Side-chain substitutions in a nanobody designed against an ABM domain-containing protein

The target was an ABM domain-containing protein from leotiomyceta.

Target sequence: MPEVHIIAIFTPRLGKVERVKELLIAQCREVHEKEDYALRFLVTEQIDVDVPELALFETYTSMDDTDRHLKEPHFLTMSKILAEEDLLSKKTYVARTVTTAGFDLDREFRSQ

Starting nanobody (VHH), numbered sequentially along the chain: QVQLQESGGGLVQAGGSLRLSCTVSGRTGSNYYDGWFRQAAGKGREFVAAMTSIGGSTYHTDSVKGRFTISKDSAKNTMYLQMNSLKPEDTAVYYCAHADSIFISLNPDSVDNWGQGTQVTVSS

Modelled complex:
């Protein structure tokens, strides 16, 4: 079964960027500690703008593991806080993808 | 595409109960939330409660917490809002809502599909 990537883009409300970053960094630490099936989890921040979006680049061992991640207690807690504190100005973009072709940091070319 | 049909609205005395139903068809993905918004006369649509498709997360706005309960029956493709201890300020048109996101948002602009609405009137 191929690895599955998640691309997610969070758009914080004006004045809420640091709070959203705090939550995502905490989530990243929980994922690193508790989800050995998460192969990559990068929290990145848009540069060159006043109100940055936050882009997550995630990779899981399988499609089932992406669903497993969404059921983790630390994920559910973060999701509740995002809603309760009304931290986002628009719907979070989320895509599940598989590699068609390319290379990563090792520069080993892959296709299919 | 996604179609939502509400039912169960009506007139009720303060302190009474109603259960709203929403039948949902035509979903195209597995990562979504369904929920309820309401619109009082002269106001915008206000978030009431929602439930995610995966993980079963629910969120209820503070003004209804403890009185309203969102639930679903997956076999019937039906979502419910049990409304107890109703107050005159709960009077509104209630809309069921669907969004293609696992992240619940209180903003009505994040909703992808709306039902036509059902009137709930709570008399004092």

All structures and outcomes were computed rather than measured, with the effect of each substitution inferred from how favorably the modelled interface was rated.

The first variant carried N31G in CDR1 of the nanobody and ranked about level with the starting design. N31 had only grazed R96 on a strand of the target, and the glycine made no consistent contact. The asparagine side chain apparently contributed little, and the starting design remained the current lead.

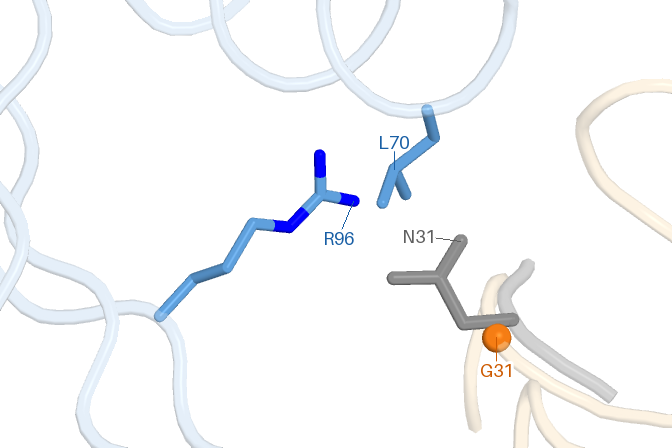
N31G is shown near target residues L70 and R96, with the old side chain in gray, the new one in orange and the target's residues in blue. Dashes in these pictures mark polar contacts in a single prediction; the text follows the consensus of the predictions, so the two can differ.

D112G, in CDR3, lowered predicted affinity sharply. The nanobody's D112 had formed a salt bridge with K91 in a target loop, and with glycine in its place the complex could not be modelled reliably. The result suggested that this charge pair helped hold CDR3 against the target, although the flexibility of glycine could also have loosened the loop.

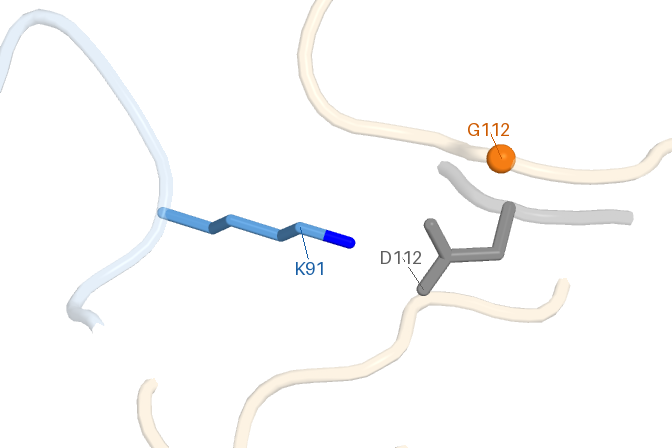
D112G is shown with target residue K91.

A variant combining G55R and Y59V, both in CDR2, ranked lower than the current lead. G55 had lain in light contact with the target's helical residues L70 and K71, while Y59 had rested against E84. The variant's placement on the target was uncertain. A long cation beside K71 and the loss of an aromatic ring at E84 were both plausible liabilities, but their effects could not be separated.

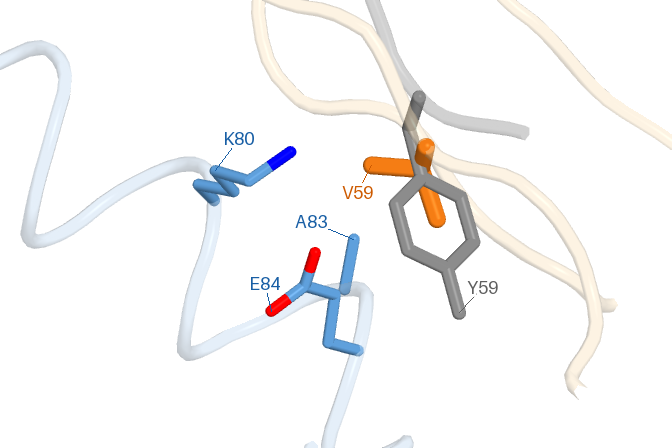
Y59V is shown with target residues K80, A83 and E84.

When G55R was paired with I104D in CDR3, the variant underperformed severely in silico. I104 had brushed the target's A83, and the pair of substitutions left no dependable model of the complex. Aspartate would have brought a charge beside a methyl group that could not compensate for the loss of surrounding water. With the arginine also present, however, neither change could be blamed individually.

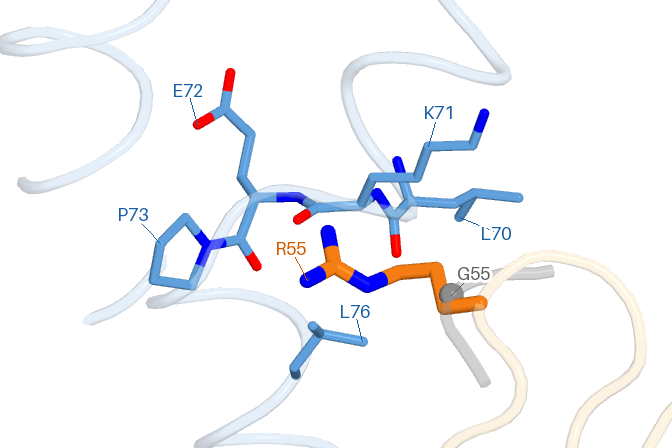
G55R is shown with target residues L70, K71, E72, P73 and L76, with the variant laid onto the earlier design's pose.

I104K, made alone, gave a much lower predicted affinity. The isoleucine's contact with the target's A83 had been marginal, yet with lysine the nanobody found no well-defined position. Position 104 thus mattered more than its light contact implied, perhaps because a charged group was poorly accommodated beside this nonpolar spot.

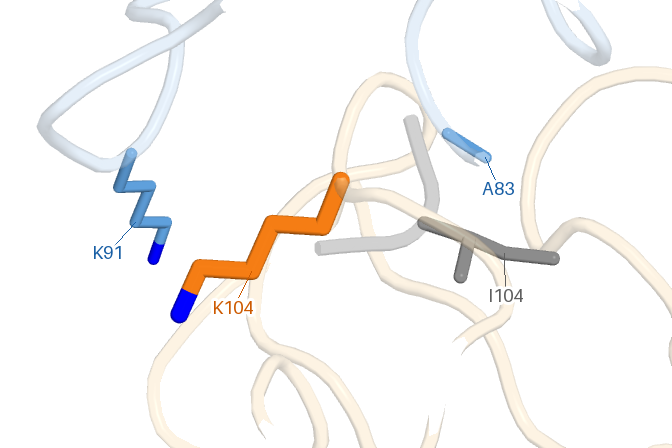
I104K is shown with target residues A83 and K91.

The CDR3 substitution F103P ranked far below the current lead. F103 had nestled among the target's F10, F75, L82, T92 and V94, a largely hydrophobic pocket drawn from helix, strand and loop. The proline variant could not be placed with any certainty. Proline lacks the reach of a phenyl ring and also restricts the backbone, so it probably both emptied the pocket and distorted CDR3.

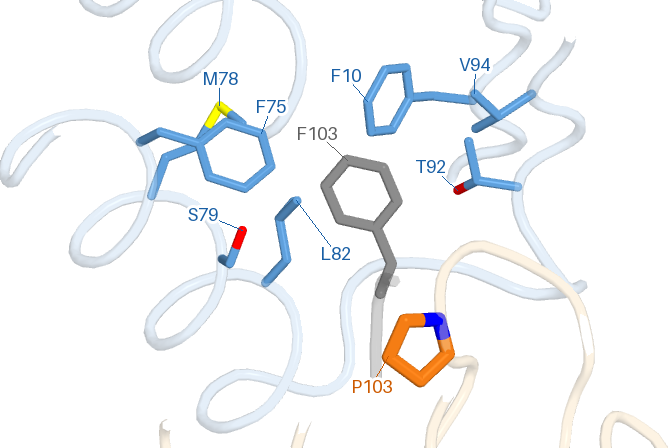
F103P is shown with target residues F10, F75, M78, S79, L82, T92 and V94, with the variant laid onto the earlier design's pose.

With N107R, also in CDR3, predicted affinity was higher. The asparagine had only skimmed the target's R13. The longer arginine lay against D86 in a target loop and formed a salt bridge with it, while the nanobody's F103 gained a contact with S79. The new charge pair apparently outweighed any repulsion from the nearby R13. This variant became the current lead.

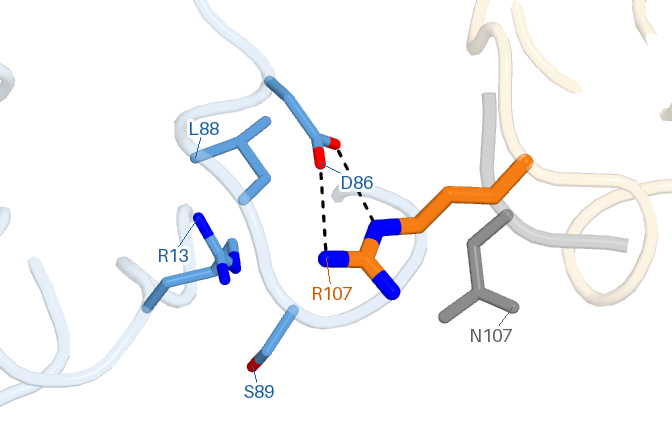
N107R is shown with target residues R13, D86, L88 and S89.

Y59K underperformed the new lead in silico by a wide margin. In that lead, the CDR2 tyrosine lay against both K80 and E84 on a target helix. Lysine kept the contact with E84 and added a salt bridge to it, but no longer engaged K80. An exposed charge pair was seemingly poor compensation for a broad ring that could cover the aliphatic portions of both side chains.

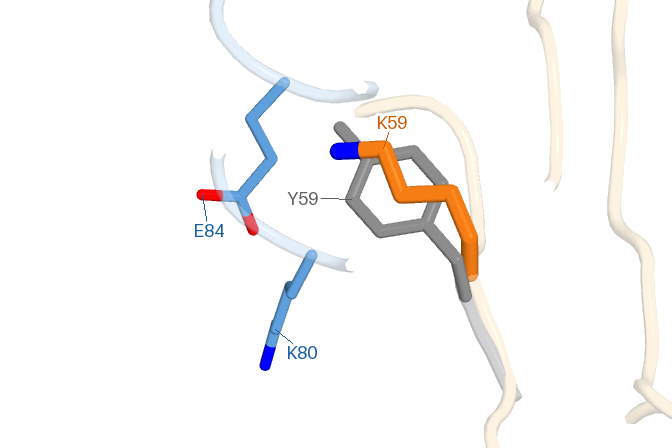
Y59K is shown with target residues K80 and E84.

Predicted affinity fell steeply with R107Y. The arginine had supplied the salt bridge to the target's D86, which a neutral tyrosine could not reproduce, and the modelled binding arrangement became unreliable. Together with the earlier asparagine, this suggested that the site favored a long, positively charged side chain over one that was merely large or polar.

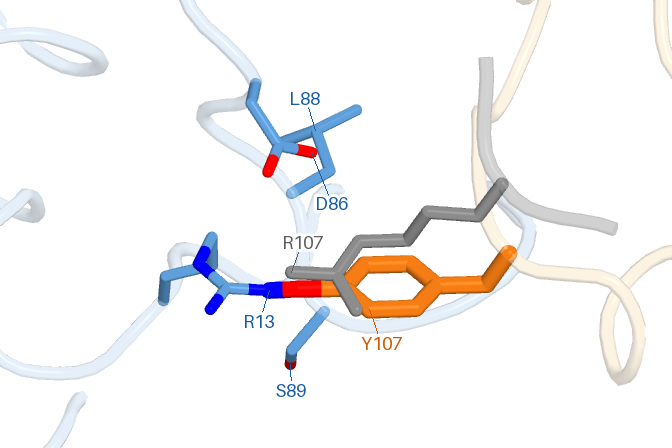
R107Y is shown with target residues R13, D86, L88 and S89.

L106R, at the adjacent CDR3 position, ranked lower than the current lead. The leucine had been in slight contact with the target's A83, whereas the arginine reached D86 and formed a salt bridge. The nanobody's I104 also settled against A83, and R107 against S89. These added contacts did not explain the decline, although two neighboring arginines may have competed for the same carboxylate.

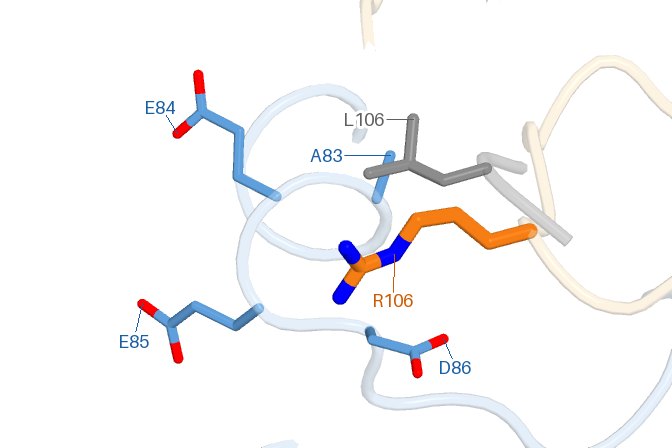
L106R is shown with target residues A83, E84, E85 and D86.

The CDR3 pair I102V and D112Y gave a much lower predicted affinity. I102 had sat against the target's L70, while the shorter valine made only glancing contacts with L70, F75 and S79. Tyrosine at 112 lost the salt bridge to K91 and found no lasting partner. The result agreed with that of D112G, but looser packing at 102 could have shared the responsibility.

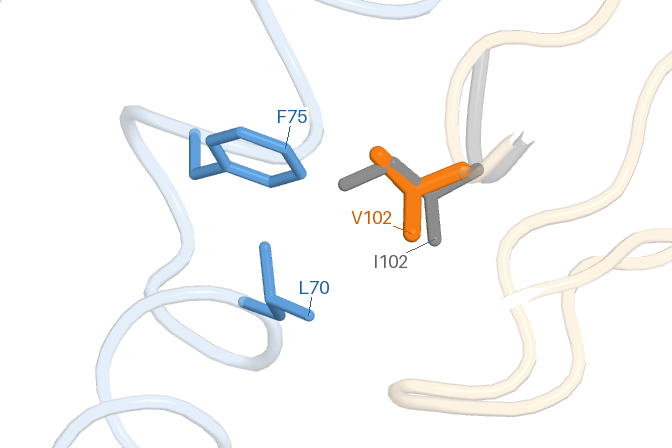
I102V is shown with target residues L70 and F75.

F103Y left predicted affinity essentially unchanged. Like phenylalanine, tyrosine contacted the target's F10, F75, L82 and T92, and it exchanged a contact with S79 for one with V94. The pocket appeared to accept either aromatic ring without rewarding the added hydroxyl. The current lead kept F103.

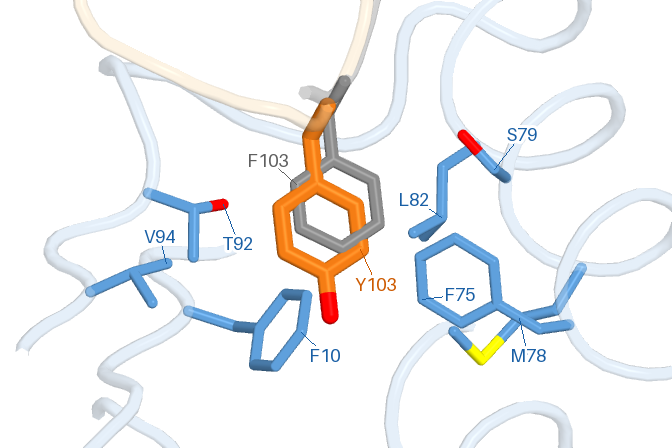
F103Y is shown with target residues F10, F75, M78, S79, L82, T92 and V94.

F103V, at the same position, underperformed the current lead in silico. Valine retained the contacts with the target's F10 and T92 but lost those with the helical residues F75, S79 and L82. A new hydrogen bond from the nanobody's S101 to the backbone of T92 did not make up the difference. Hydrophobic character alone was apparently insufficient, and the side chain needed the size of a ring to span the pocket.

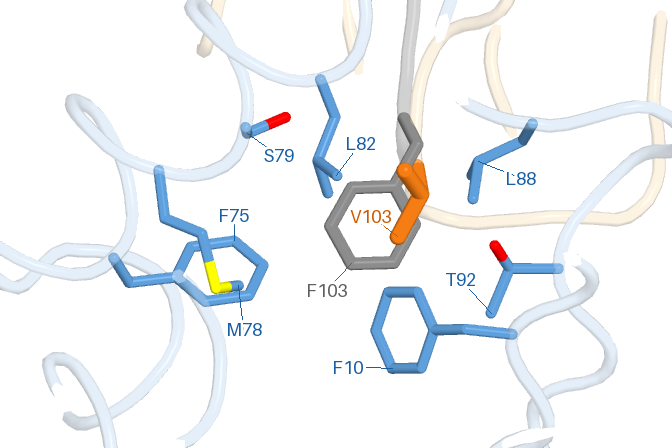
F103V is shown with target residues F10, F75, M78, S79, L82, L88 and T92.

The Y59F variant ranked about the same as the current lead. Phenylalanine lay against the target's K80 and E84 just as tyrosine had, which suggested that the ring provided the useful contact and the hydroxyl was dispensable. Y59 was retained.

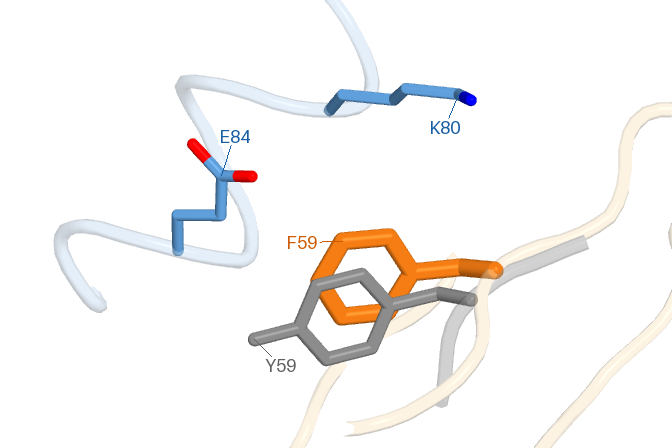
Y59F is shown with target residues K80 and E84.

S57L, in CDR2, raised predicted affinity substantially. The small serine had scarcely reached the target's L76, whereas leucine fitted against S79 and K80 on the helix. The nanobody's I104 also came into firmer contact with A83. The larger nonpolar side chain probably filled a gap along the helix, where the methylene chain of a lysine can serve as a hydrophobic surface. This variant, carrying S57L and N107R, became the current lead.

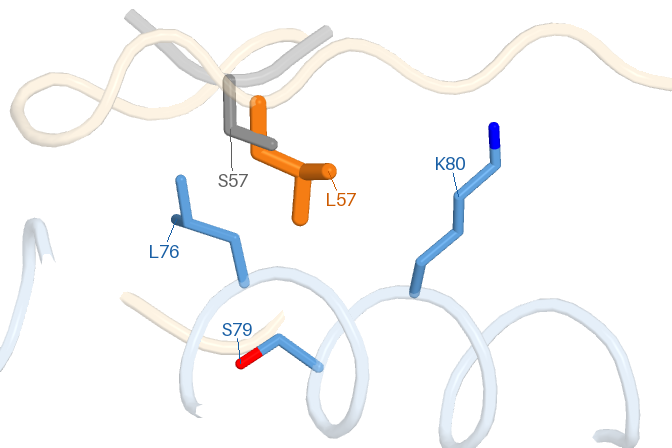
S57L is shown with target residues L76, S79 and K80.

A variant with Y59D and I102V ranked far lower than this lead. Y59 had covered the target's K80 and E84, while I102 now made only light contact with L70 and F75. With both replaced, no trustworthy arrangement of the two proteins emerged, and this variant alone could not show which change was responsible.

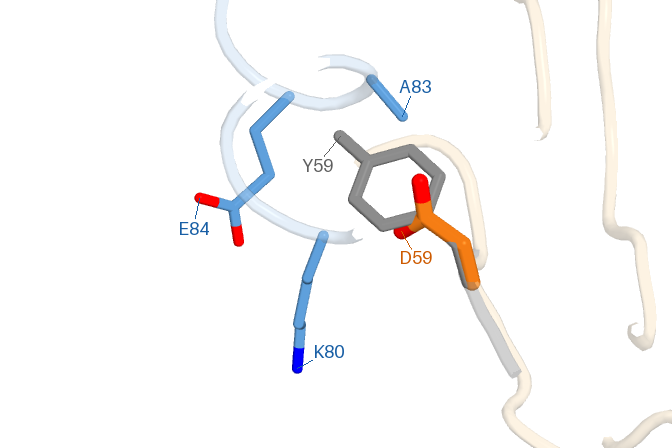
Y59D is shown with target residues K80, A83 and E84, with the variant laid onto the earlier design's pose.

Y59D by itself also gave a far lower predicted affinity. The tyrosine's contacts with the target's K80 and E84 again gave way to an uncertain model, so this substitution was sufficient for a large loss without I102V. Aspartate removed the ring and would have put a negative charge near E84, and in this background either effect could have been costly.

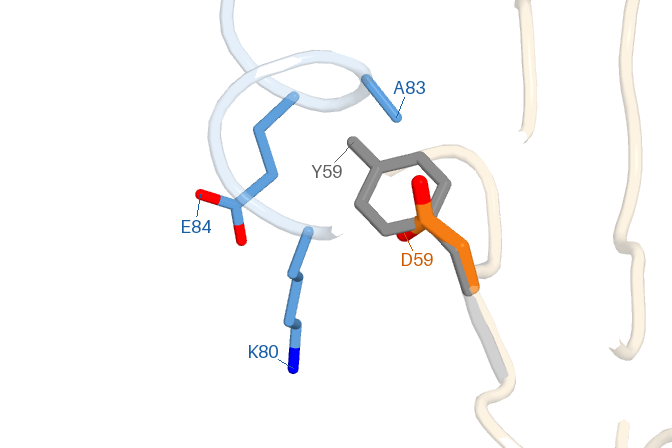
Y59D on its own is shown with target residues K80, A83 and E84, with the variant laid onto the earlier design's pose.

Y59D combined with I104Y outperformed the current lead in silico. D59 gave up the tyrosine's packing against the target's K80 and E84 and sat near the similarly charged E84. In CDR3, however, Y104 contacted both K80 and A83, where isoleucine had reached only A83. The nanobody's L57 gained a contact with L76, and F103 gained one with M78.

This variant differed from the preceding one only by I104Y, so that substitution accounted for the recovery when D59 was present. One reading was that the ring at 104 took over the coverage of K80 previously provided from position 59. Whether D59 helped or was merely tolerated remained unknown, because Y104 was not tried alongside Y59. Both substitutions were carried into the current lead.

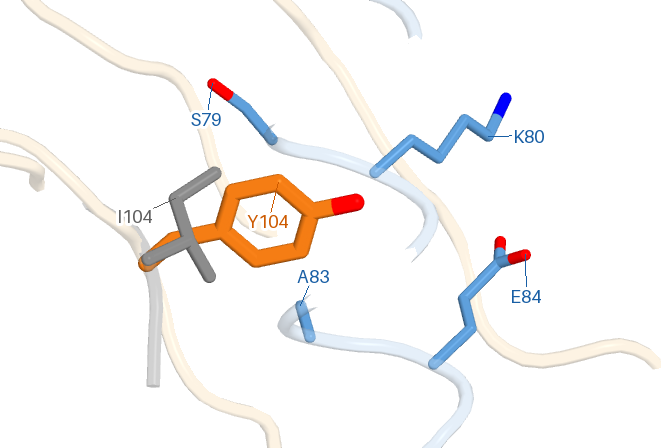
I104Y is shown with target residues S79, K80, A83 and E84.

With Y104L, predicted affinity dropped far below that of the current lead. The tyrosine had spanned the target's K80 and A83, and the leucine variant could not be positioned reliably. Leucine thus behaved much as isoleucine had in the presence of D59. Once the ring at 59 was gone, an aliphatic side chain at 104 seemed unable to cover the helix adequately.

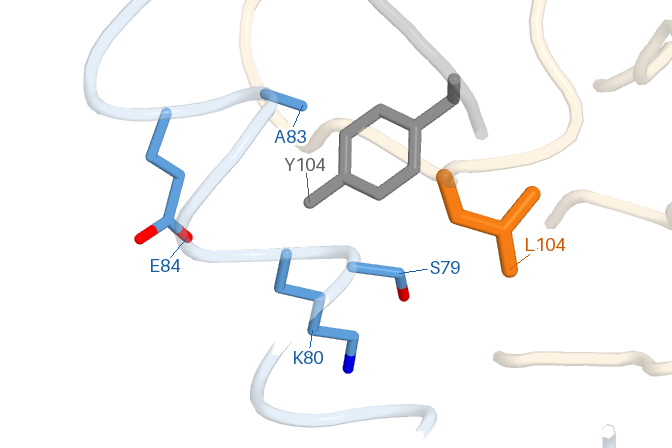
Y104L is shown with target residues S79, K80, A83 and E84.

The best design overall carried S57L, Y59D, I104Y and N107R. It ranked far higher than the starting nanobody, and its interface was predicted with confidence.

Final nanobody sequence: QVQLQESGGGLVQAGGSLRLSCTVSGRTGSNYYDGWFRQAAGKGREFVAAMTSIGGLTDHTDSVKGRFTISKDSAKNTMYLQMNSLKPEDTAVYYCAHADSIFYSLRPDSVDNWGQGTQVTVSS

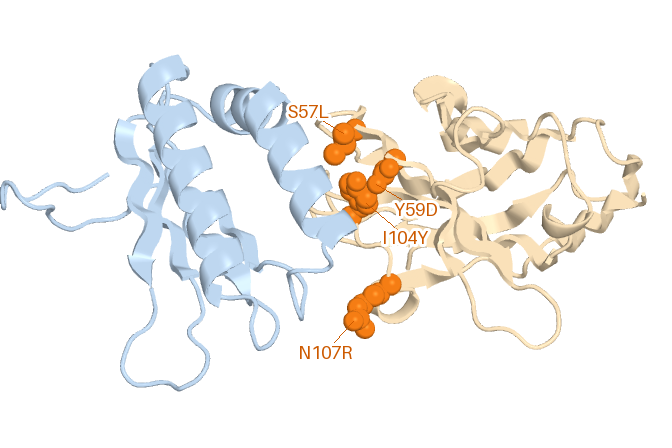
The whole final complex is shown with the target in pale blue, the nanobody in pale orange and the side chains that differ from the start as orange spheres.

Taken together, the predictions favored an aromatic anchor, nonpolar coverage of a target helix and two salt bridges. The anchor was nanobody position 103, where phenylalanine or tyrosine suited the pocket formed by the target's F10, F75, M78, S79, L82 and T92. Along the helix, the predictions favored leucine at 57, against L76 and S79, and an aromatic ring against K80, supplied by tyrosine or phenylalanine at 59 or by tyrosine at 104. The salt bridges joined the nanobody's R107 to the target's D86 and the nanobody's D112 to the target's K91. Supporting contacts in the final model ran from I54 to the target's D67, L70 and K71, from S101 to K91 and from I102 to V94, although no variant isolated their value.

The predictions disfavored valine or proline at 103, lysine at 104, removal of either salt bridge, and loss of the ring at 59 without a ring at 104 to replace it. Arginine at 55 and valine at 102 appeared only in lower-ranking pairs, so the evidence against them was weaker. Additional charge pairs were no guarantee of higher predicted affinity, since lysine at 59 and arginine at 106 each formed a salt bridge and still ranked lower.